# Antibody variants against an Anaerococcus DUF2922 protein

The target was a DUF2922 domain-containing protein from Anaerococcus.

Target sequence: MDNRKLKLYFKDASQNQKSISVDYPKTDYTPDELRSAMDRMLASNVLTTKFGTVTLKDKAELETITKRVLEIV

Starting antibody Fv, each chain numbered sequentially: VH: QVELVQSGAEVKKPGESLKISCKGSGYTSINDLIGWVRQAPGKGLEWMGEIWPHNSNAEYSPSFQGQVTISADKSISTAYLQWSSLKASDTAMYYCARHNILLFSIPYWGQGTLVTVSS VL: DIALTQPASVSGSPGQSITISCTGTSSDVGRRLPVSWYQQHPGKAPKLMIYEDSKRSSGVSNRFSGSKSGNTASLTISGLQAEDEADYYCSSLDKDYTHFVFGGGTKLTVL

In silico complex, binder last:
């Protein structure tokens, strides 16, 4: 089973980056879906840095980790 | 395993206040939201609004803005729906629901709280 | 605002297949807004059956399938059984993904 993570990146007003990871994301986000979710997170002020709330969307990345078991026993 | 357990049924008179609760378990993600759904007797489902338990920021459907208050106490994993002055038209079943902002569906529902408002 | 229109009722006999439709007033339903389906037995909370137009929720029988064509989503139940008698709701989101919208519901009767 693939471990997929969605990483969402934001910046505060001073250009400091904040990211969050979402486990088990759906497989095919559209740009509209991601922009909308990120805009809602910005509007809710749910994300902060040490210097205040995040104010800008930066990027989104889908990270897939595949593990291969090597036989040693 | 996520469970949502709601407070018991309420019988009230018009003008009274009311606060009902929804206690969750097994959720810790910043992206999880707790919402509220109304179902008037014999009618369909209506989304009322939701809250980020993490910071207690609430959002409302346009038709429910200003009609109810949604709040949370994350230390006890509980969300609340409250009315300052009940009307007979508030008679309905109220469900709490948990969803993830990125999944666009509602996999977890509470058992419902029946609110009856009558003179 | 978007709205989702469902038939008020549908019926079928045990063993048959039936389809419940859900048509959006906005082309966004066909183009980009995902559709989910919920089953509700009398006195019970809704249960998520289908999400992302066609994916079955965990533990849901493969007799239930979802599809979407144009601006209309469909829930199909094959091999109809008495316990399938319930209300069925489709759901999506508003154009800005800020809140859920439900269809009016369809009562399924198994004759």
């Amino acid at each position: 089973m693939d471990n997929r993570k969605l990483k969402l990146y934001f910046k505060d007003a001073s250009q400091n980056q904040k990211s969050i990871s979402v486990d088990y994301p759906k497989t095919d986000y559209t740009p509209d879906e991601l922009r909308s979710a990120m805009d809602r997170m910005l509007a809710s002020n749910v994300l902060t840095t040490k210097f205040g709330t995040v104010t800008l969307k930066d990027k989104a990345e889908l990270e897939t980790i595949t593990k291969r078991v090597l036989e040693i026993v | 395993q996520v469970e949502l357990v709601q407070s018991g049924a309420e019988v009230k008179k018009p003008g009274e206040s009311l606060k009902i609760s929804c206690k969750g378990s097994g959720y810790t993600s910043i992206n999880d939201l707790i919402g509220w759904v109304r179902q008037a007797p014999g009618k369909g489902l209506e989304w009322m609004g939701e809250i980020w338990p993490h910071n207690s920021n609430a959002e409302y459907s346009p038709s429910f803005q200003g009609q109810v208050t949604i709040s949370a106490d994350k230390s006890i994993s509980t969300a609340y729906l409250q009315w300052s002055s009940l009307k007979a038209s508030d008679t309905a079943m109220y469900y709490c629901a948990r969803h993830n902002i990125l999944l666009f569906s509602i996999p977890y529902w509470g058992q419902g709280t029946l609110v009856t408002v009558s003179s | 605002d978007i709205a989702l229109t469902q038939p008020a009722s549908v019926s079928g006999s045990p063993g048959q297949s039936i389809t419940i439709s859900c048509t959006g007033t906005s082309s966004d339903v066909g183009r980009r807004l995902p559709v989910s389906w919920y089953q509700q037995h009398p006195g019970k909370a809704p249960k998520l059956m289908i999400y992302e137009d066609s994916k079955r929720s965990s533990g849901v029988s493969n007799r239930f399938s979802g599809s979407k064509s144009g601006n209309t989503a469909s829930l199909t139940i094959s091999g109809l059984q008495a316990e399938d008698e319930a209300d069925y709701y489709c759901s999506s989101l508003d154009k800005d993904y800020t809140h859920f919208v439900f269809g009016g519901g369809t009562k399924l009767t198994v004759l």

Nothing here was measured: structures and binding effects alike were computational predictions.

## Around the target's R40

We began with heavy L33W, heavy W52D and light T98Y, and predicted binding was far weaker. Heavy W52, in CDR-H2, had rested against target R40, S44 and V46, while the other two only grazed R40. The variant could not be placed reliably. Trading a broad aromatic face for a small charge was a plausible cause, though any of the three substitutions could have contributed.

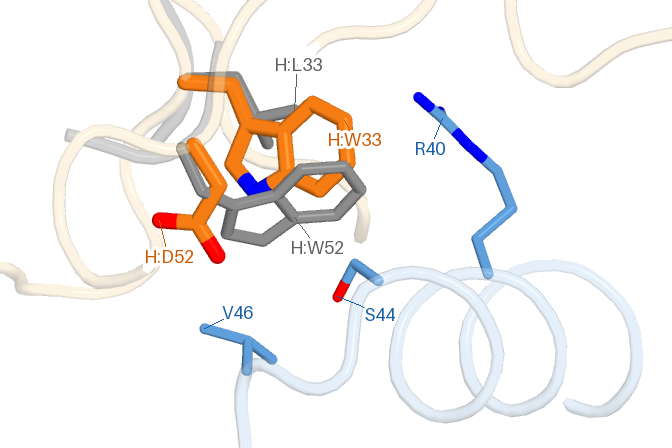
Heavy W52D and L33W overlaid on the earlier pose, with old side chains gray, new ones orange, and target R40, S44 and V46 blue. In every panel, a dashed line is a polar contact in that particular model; the text goes by what most predictions agree on, which may be fewer bonds.

Round two, again from the start, paired heavy I101D with light E52W, and the predicted effect was strongly negative. Heavy I101, in CDR-H3, had lain against target A37, R40 and M41, and light E52 against target K26. The new arrangement was uncertain, but a carboxylate would probably be costly to bury beside alanine and methionine.

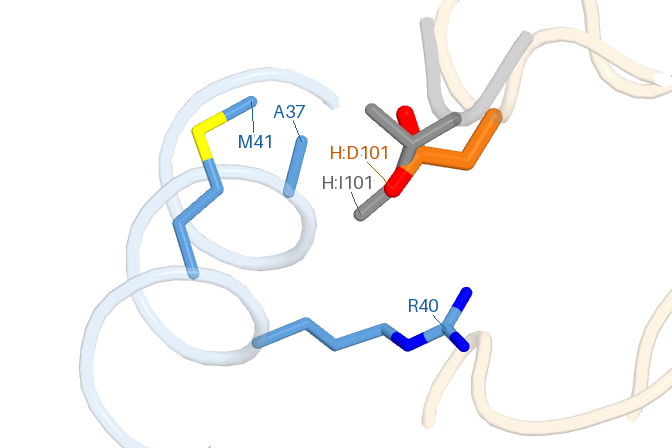
Heavy I101D overlaid on the earlier pose, with target A37, R40 and M41.

## Target E33, V46 and the helix between them

Next came heavy F104K in CDR-H3, which was expected to hurt. The phenylalanine had leaned on target E33. You might imagine a lysine pairing with that glutamate, but no dependable binding geometry emerged, suggesting that the ring's packing mattered more than an opposite charge.

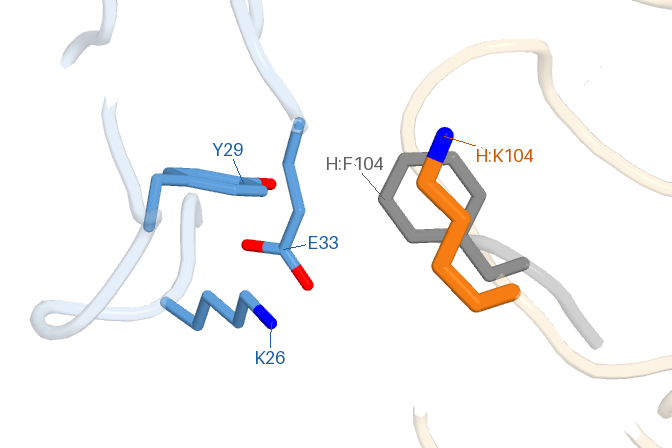
Heavy F104K with target K26, Y29 and E33.

Heavy H54N, in CDR-H2, was predicted to be neutral. Histidine had sat against target V46, which the smaller asparagine only brushed, and heavy I101 lost its contact with target M41. Apparently neither contact was essential. The start remained our working design.

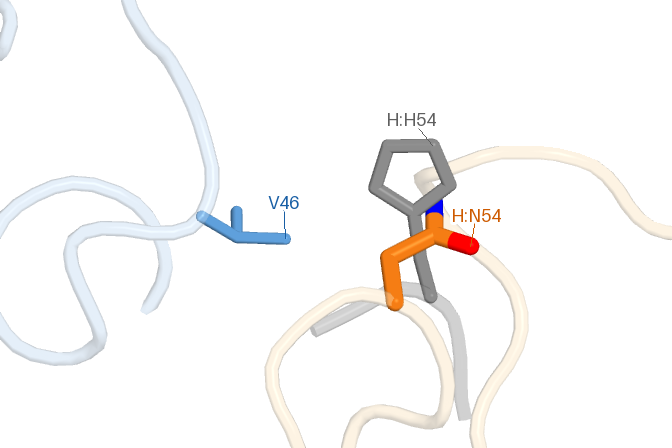
Heavy H54N with target V46.

Round five combined heavy E50R, heavy W52M and light P34L, and was far inferior by the score. Heavy E50 had formed a salt bridge with target R40, which heavy W52 also covered; light P34 had hardly reached target E33. The variant's placement was unreliable. Putting arginine opposite arginine likely turned attraction into repulsion, although that substitution was never tested alone.

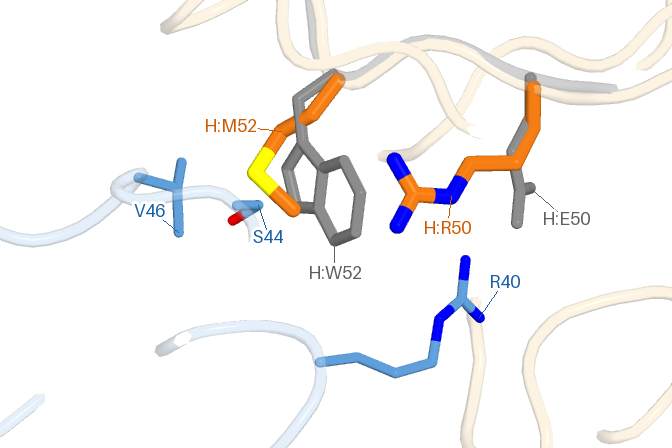
Heavy W52M and E50R overlaid on the earlier pose, with target R40, S44 and V46.

## The hydrophobic surface between helix and strands

With heavy N31M and light K55Y, predicted binding stayed about the same. In CDR-H1, methionine settled against target I20, V22 and M41, which asparagine had only skimmed. Light position 55 stayed at the fringe of target T27 and D28. Meanwhile, light E52 gained a salt bridge to target K26 but came near the like charge of target E33. The added packing brought no net gain, and the pair was set aside.

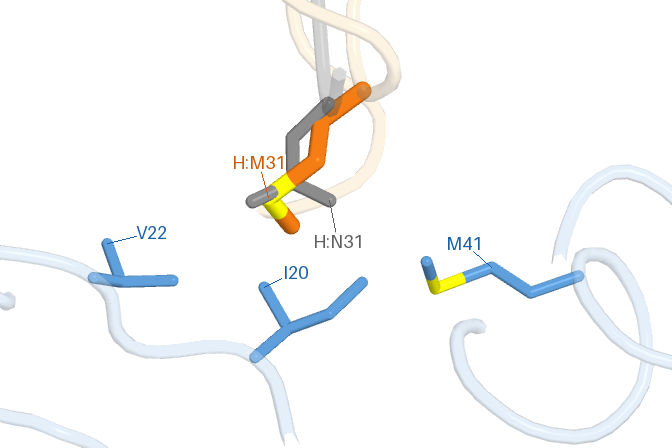
Heavy N31M with target I20, V22 and M41.

Heavy I101L left the score essentially level. Leucine met the same target residues as isoleucine, A37, R40 and M41, so this patch of helix seemed to accept either branching pattern in a nonpolar side chain. Isoleucine stayed.

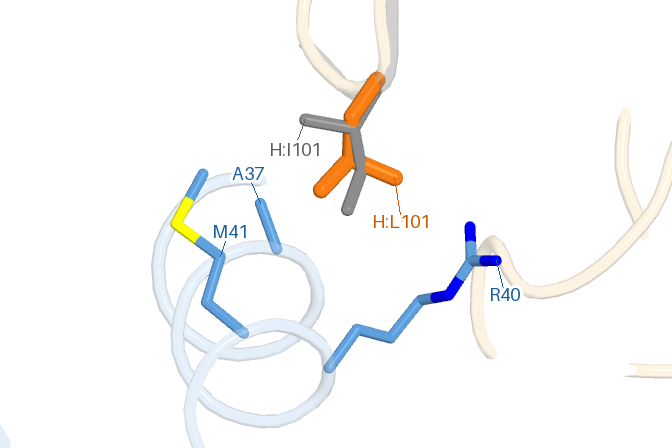
Heavy I101L with target A37, R40 and M41.

Round eight brought heavy L102M and light K55R, together predicted to be neutral. Heavy L102, in CDR-H3, had nestled among target L6, V22, Y29 and A37, with a backbone hydrogen bond to Y29. Methionine preserved all this and also reached target L8 and L34, while light R55 merely grazed target T27. The contacts did not explain why that reach earned nothing, and neither substitution was kept.

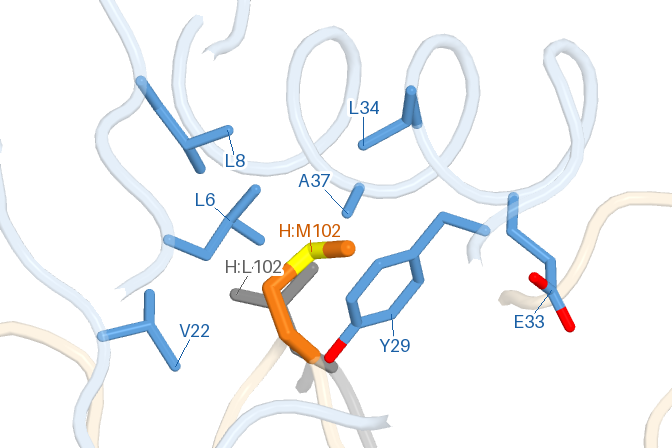
Heavy L102M with target L6, L8, V22, Y29, E33, L34 and A37.

Heavy I30F, W52T and L103Y came together and were predicted to be deleterious. Heavy I30 and W52 had both touched target V46, while heavy L103 had lain loosely near target Y24, K26 and Y29. The new contacts could not be trusted. All three variants lacking heavy W52 had now fared poorly, which suggested a need for its ring, though each carried other substitutions.

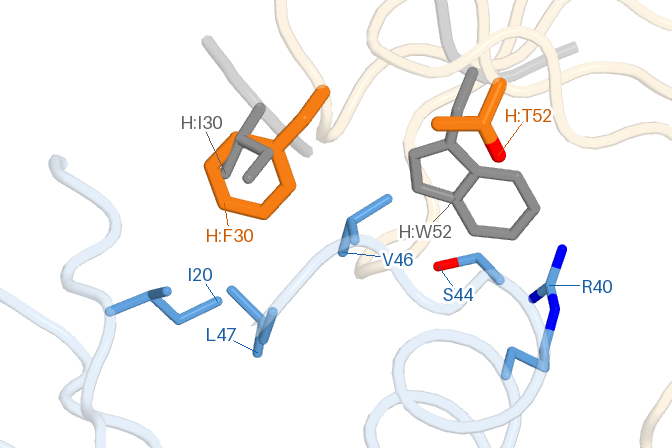
Heavy W52T and I30F with target I20, R40, S44, V46 and L47.

In round ten, heavy L102F with light Y97Q had no clear predicted effect. Phenylalanine kept the backbone bond to target Y29, left L6, and reached L8, I20 and M41. In CDR-L3, glutamine retained only target S36 of the tyrosine's partners, with light R32 and L33 taking up target D32 and E33. Losses included heavy E59's salt bridge to target R40. Gains and losses may have cancelled, and the working design stood.

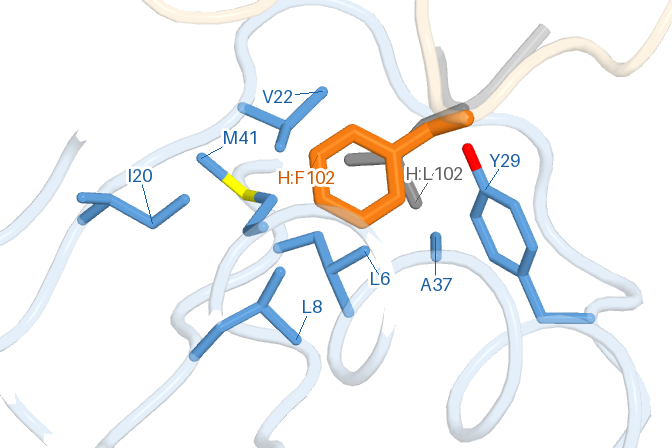
Heavy L102F with target L6, L8, I20, V22, Y29, A37 and M41.

## The light-chain edge and both ends of the helix

Light S57A, in CDR-L2, was expected neither to help nor to hurt. Neither side chain made a lasting contact with the target, which fitted that result. Heavy I101 again slipped away from target M41 without evident cost, and the serine was retained.

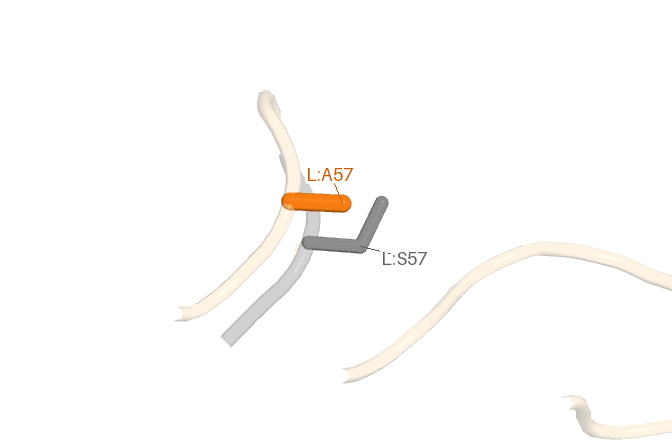
Light S57A, with no target residue close enough to be drawn.

Round twelve joined heavy N57Y, heavy I101V and light R32G, and predicted binding was stronger. In CDR-H2, asparagine had touched only target S44, whereas tyrosine spread across A43 as well. Valine kept the contacts with target A37, R40 and M41, and glycine gave up a faint approach to target D32 and E33. The ring's wider coverage was a plausible source of the gain, though this round alone could not show it. This became the working design.

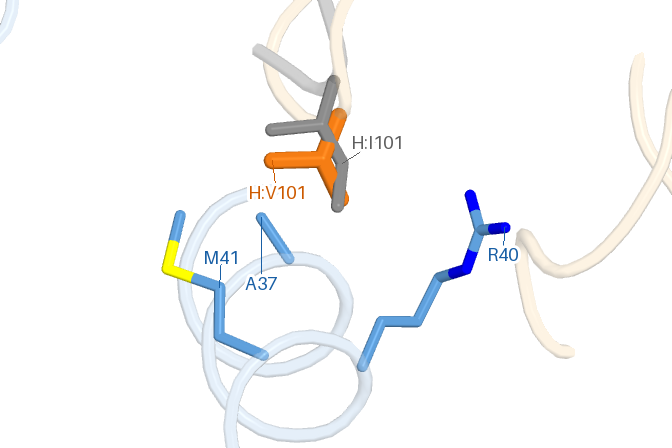
Heavy I101V with target A37, R40 and M41.

From there, heavy V101I and light G32R had a large positive predicted effect. Light R32 now formed a salt bridge with target D32, where glycine had offered nothing, and isoleucine met target A37 and R40 but not M41. Elsewhere, heavy L102 reached target L8, heavy F104 reached target K26, and light E52 hydrogen-bonded to the backbone of target T27.

Both substitutions were carried forward, their shares of the credit unresolved. Notice that both restored starting residues. The working design now differed from the start only by heavy N57Y, so its predicted advantage over the start belonged to that tyrosine.

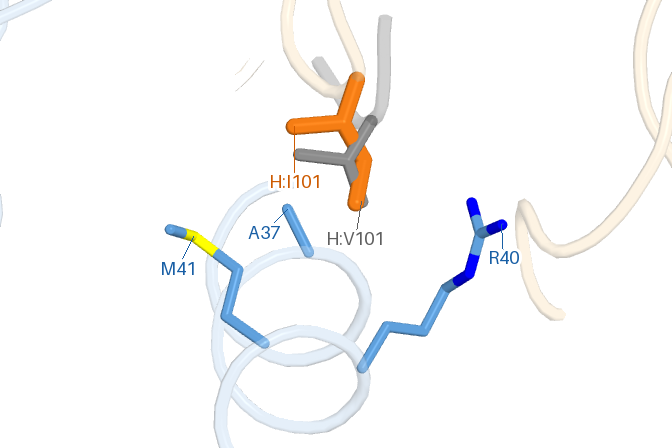
Heavy V101I with target A37, R40 and M41.

## CDR-H3, CDR-H2 and the target's loops

Heavy Y57N with heavy L102I was far inferior to that working design by the score. Asparagine lost target A43. Isoleucine kept target V22 and Y29 but lost L6, L8, A37 and the backbone bond to Y29, and neighbouring heavy L103 and F104 lost target P25 and K26. Branching close to the backbone may have kept isoleucine from reaching as deeply as leucine, methionine or phenylalanine. Removing the tyrosine probably contributed too.

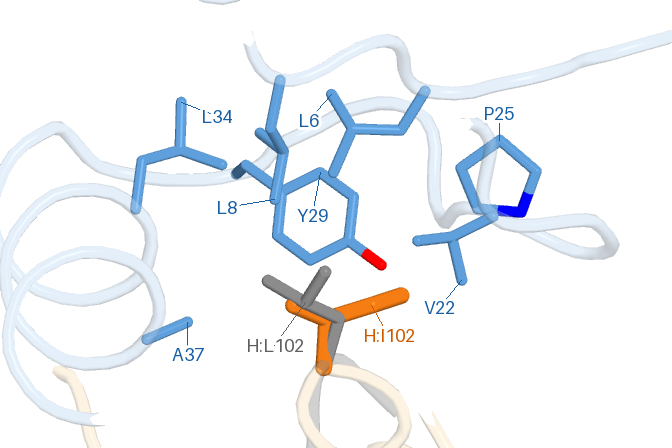
Heavy L102I with target L6, L8, V22, P25, Y29, L34 and A37.

Heavy S105R, in CDR-H3, was predicted to be beneficial. Serine had made no persistent contact; arginine just reached target Y24 and K26, and heavy L103 gained contact with target V22. So light a touch, beside a positively charged lysine, did not readily explain the gain, and a subtle shift of the loop was one possibility. The arginine joined the working design.

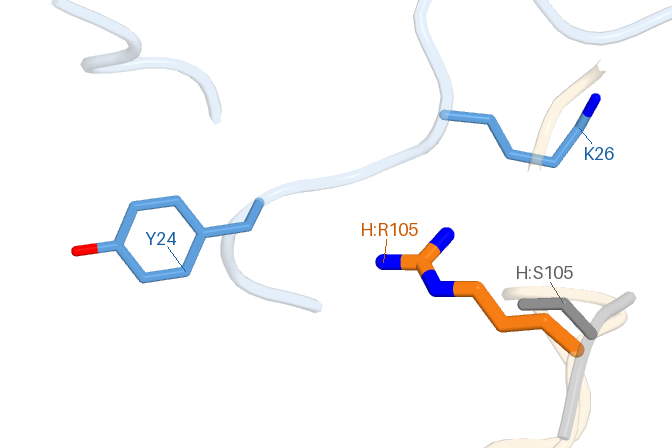
Heavy S105R with target Y24 and K26.

With heavy N55H, in CDR-H2, predicted binding was weaker. Asparagine had hydrogen-bonded to the backbone of target S44 while touching V46. Histidine bonded to the backbone of target N45 instead and lay against N45 and V46, while heavy I30 lost target L47. The bulkier ring may have disturbed the fit around this loop, and the asparagine stayed.

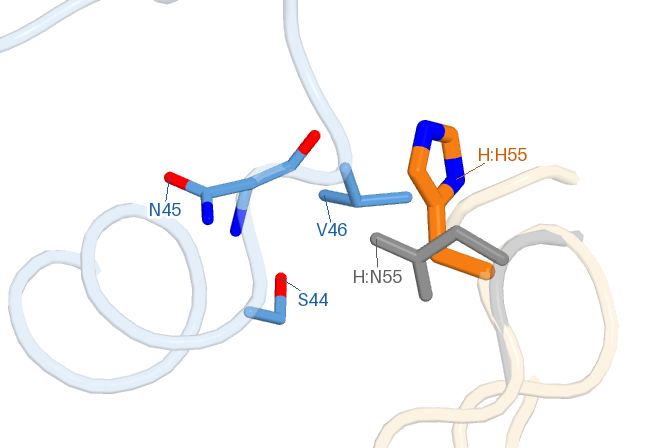
Heavy N55H with target S44, N45 and V46.

## The whole interface

The best design came from round fifteen. It carried heavy N57Y and S105R, with a confidently modelled interface and far stronger predicted binding than the start.

Final sequence: VH: QVELVQSGAEVKKPGESLKISCKGSGYTSINDLIGWVRQAPGKGLEWMGEIWPHNSYAEYSPSFQGQVTISADKSISTAYLQWSSLKASDTAMYYCARHNILLFRIPYWGQGTLVTVSS VL: DIALTQPASVSGSPGQSITISCTGTSSDVGRRLPVSWYQQHPGKAPKLMIYEDSKRSSGVSNRFSGSKSGNTASLTISGLQAEDEADYYCSSLDKDYTHFVFGGGTKLTVL

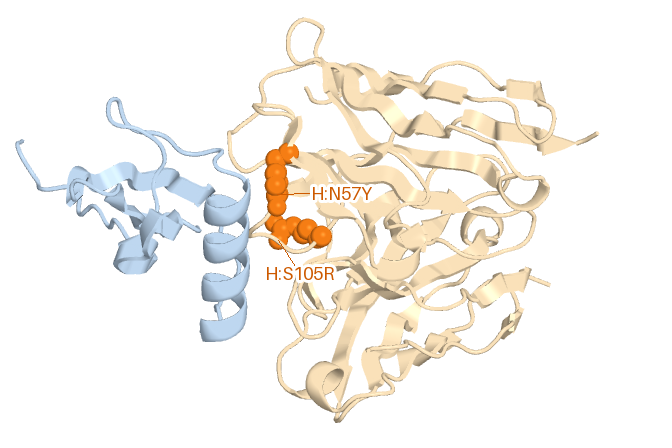
The final complex, with the target pale blue, the binder pale orange, and heavy N57Y and S105R as orange spheres.

So what did this target want? Between its helix and strands, the predictions favored a nonpolar CDR-H3 tip. That meant isoleucine or leucine at heavy 101, and leucine at heavy 102, reaching target L6, L8 and V22 with a backbone bond to Y29. Methionine and phenylalanine were also tolerated at heavy 102 in paired substitutions. Further along the loop, phenylalanine was preferred to lysine at heavy 104, and arginine to serine at heavy 105.

Along the helix, the predictions favored complementary charges and aromatic cover: heavy E50 and E59 facing target R40, light R32 facing target D32, heavy W52 over target R40, S44 and V46, and heavy Y57 over target A43 and S44. The tyrosine had the cleanest support, since the others were changed only in combinations or not at all.

The predictions argued against lysine at heavy 104 and histidine in place of asparagine at heavy 55. With less certainty about individual blame, they also disfavored aspartate at heavy 101, isoleucine at heavy 102, a positive charge at heavy 50, and giving up the ring of heavy W52.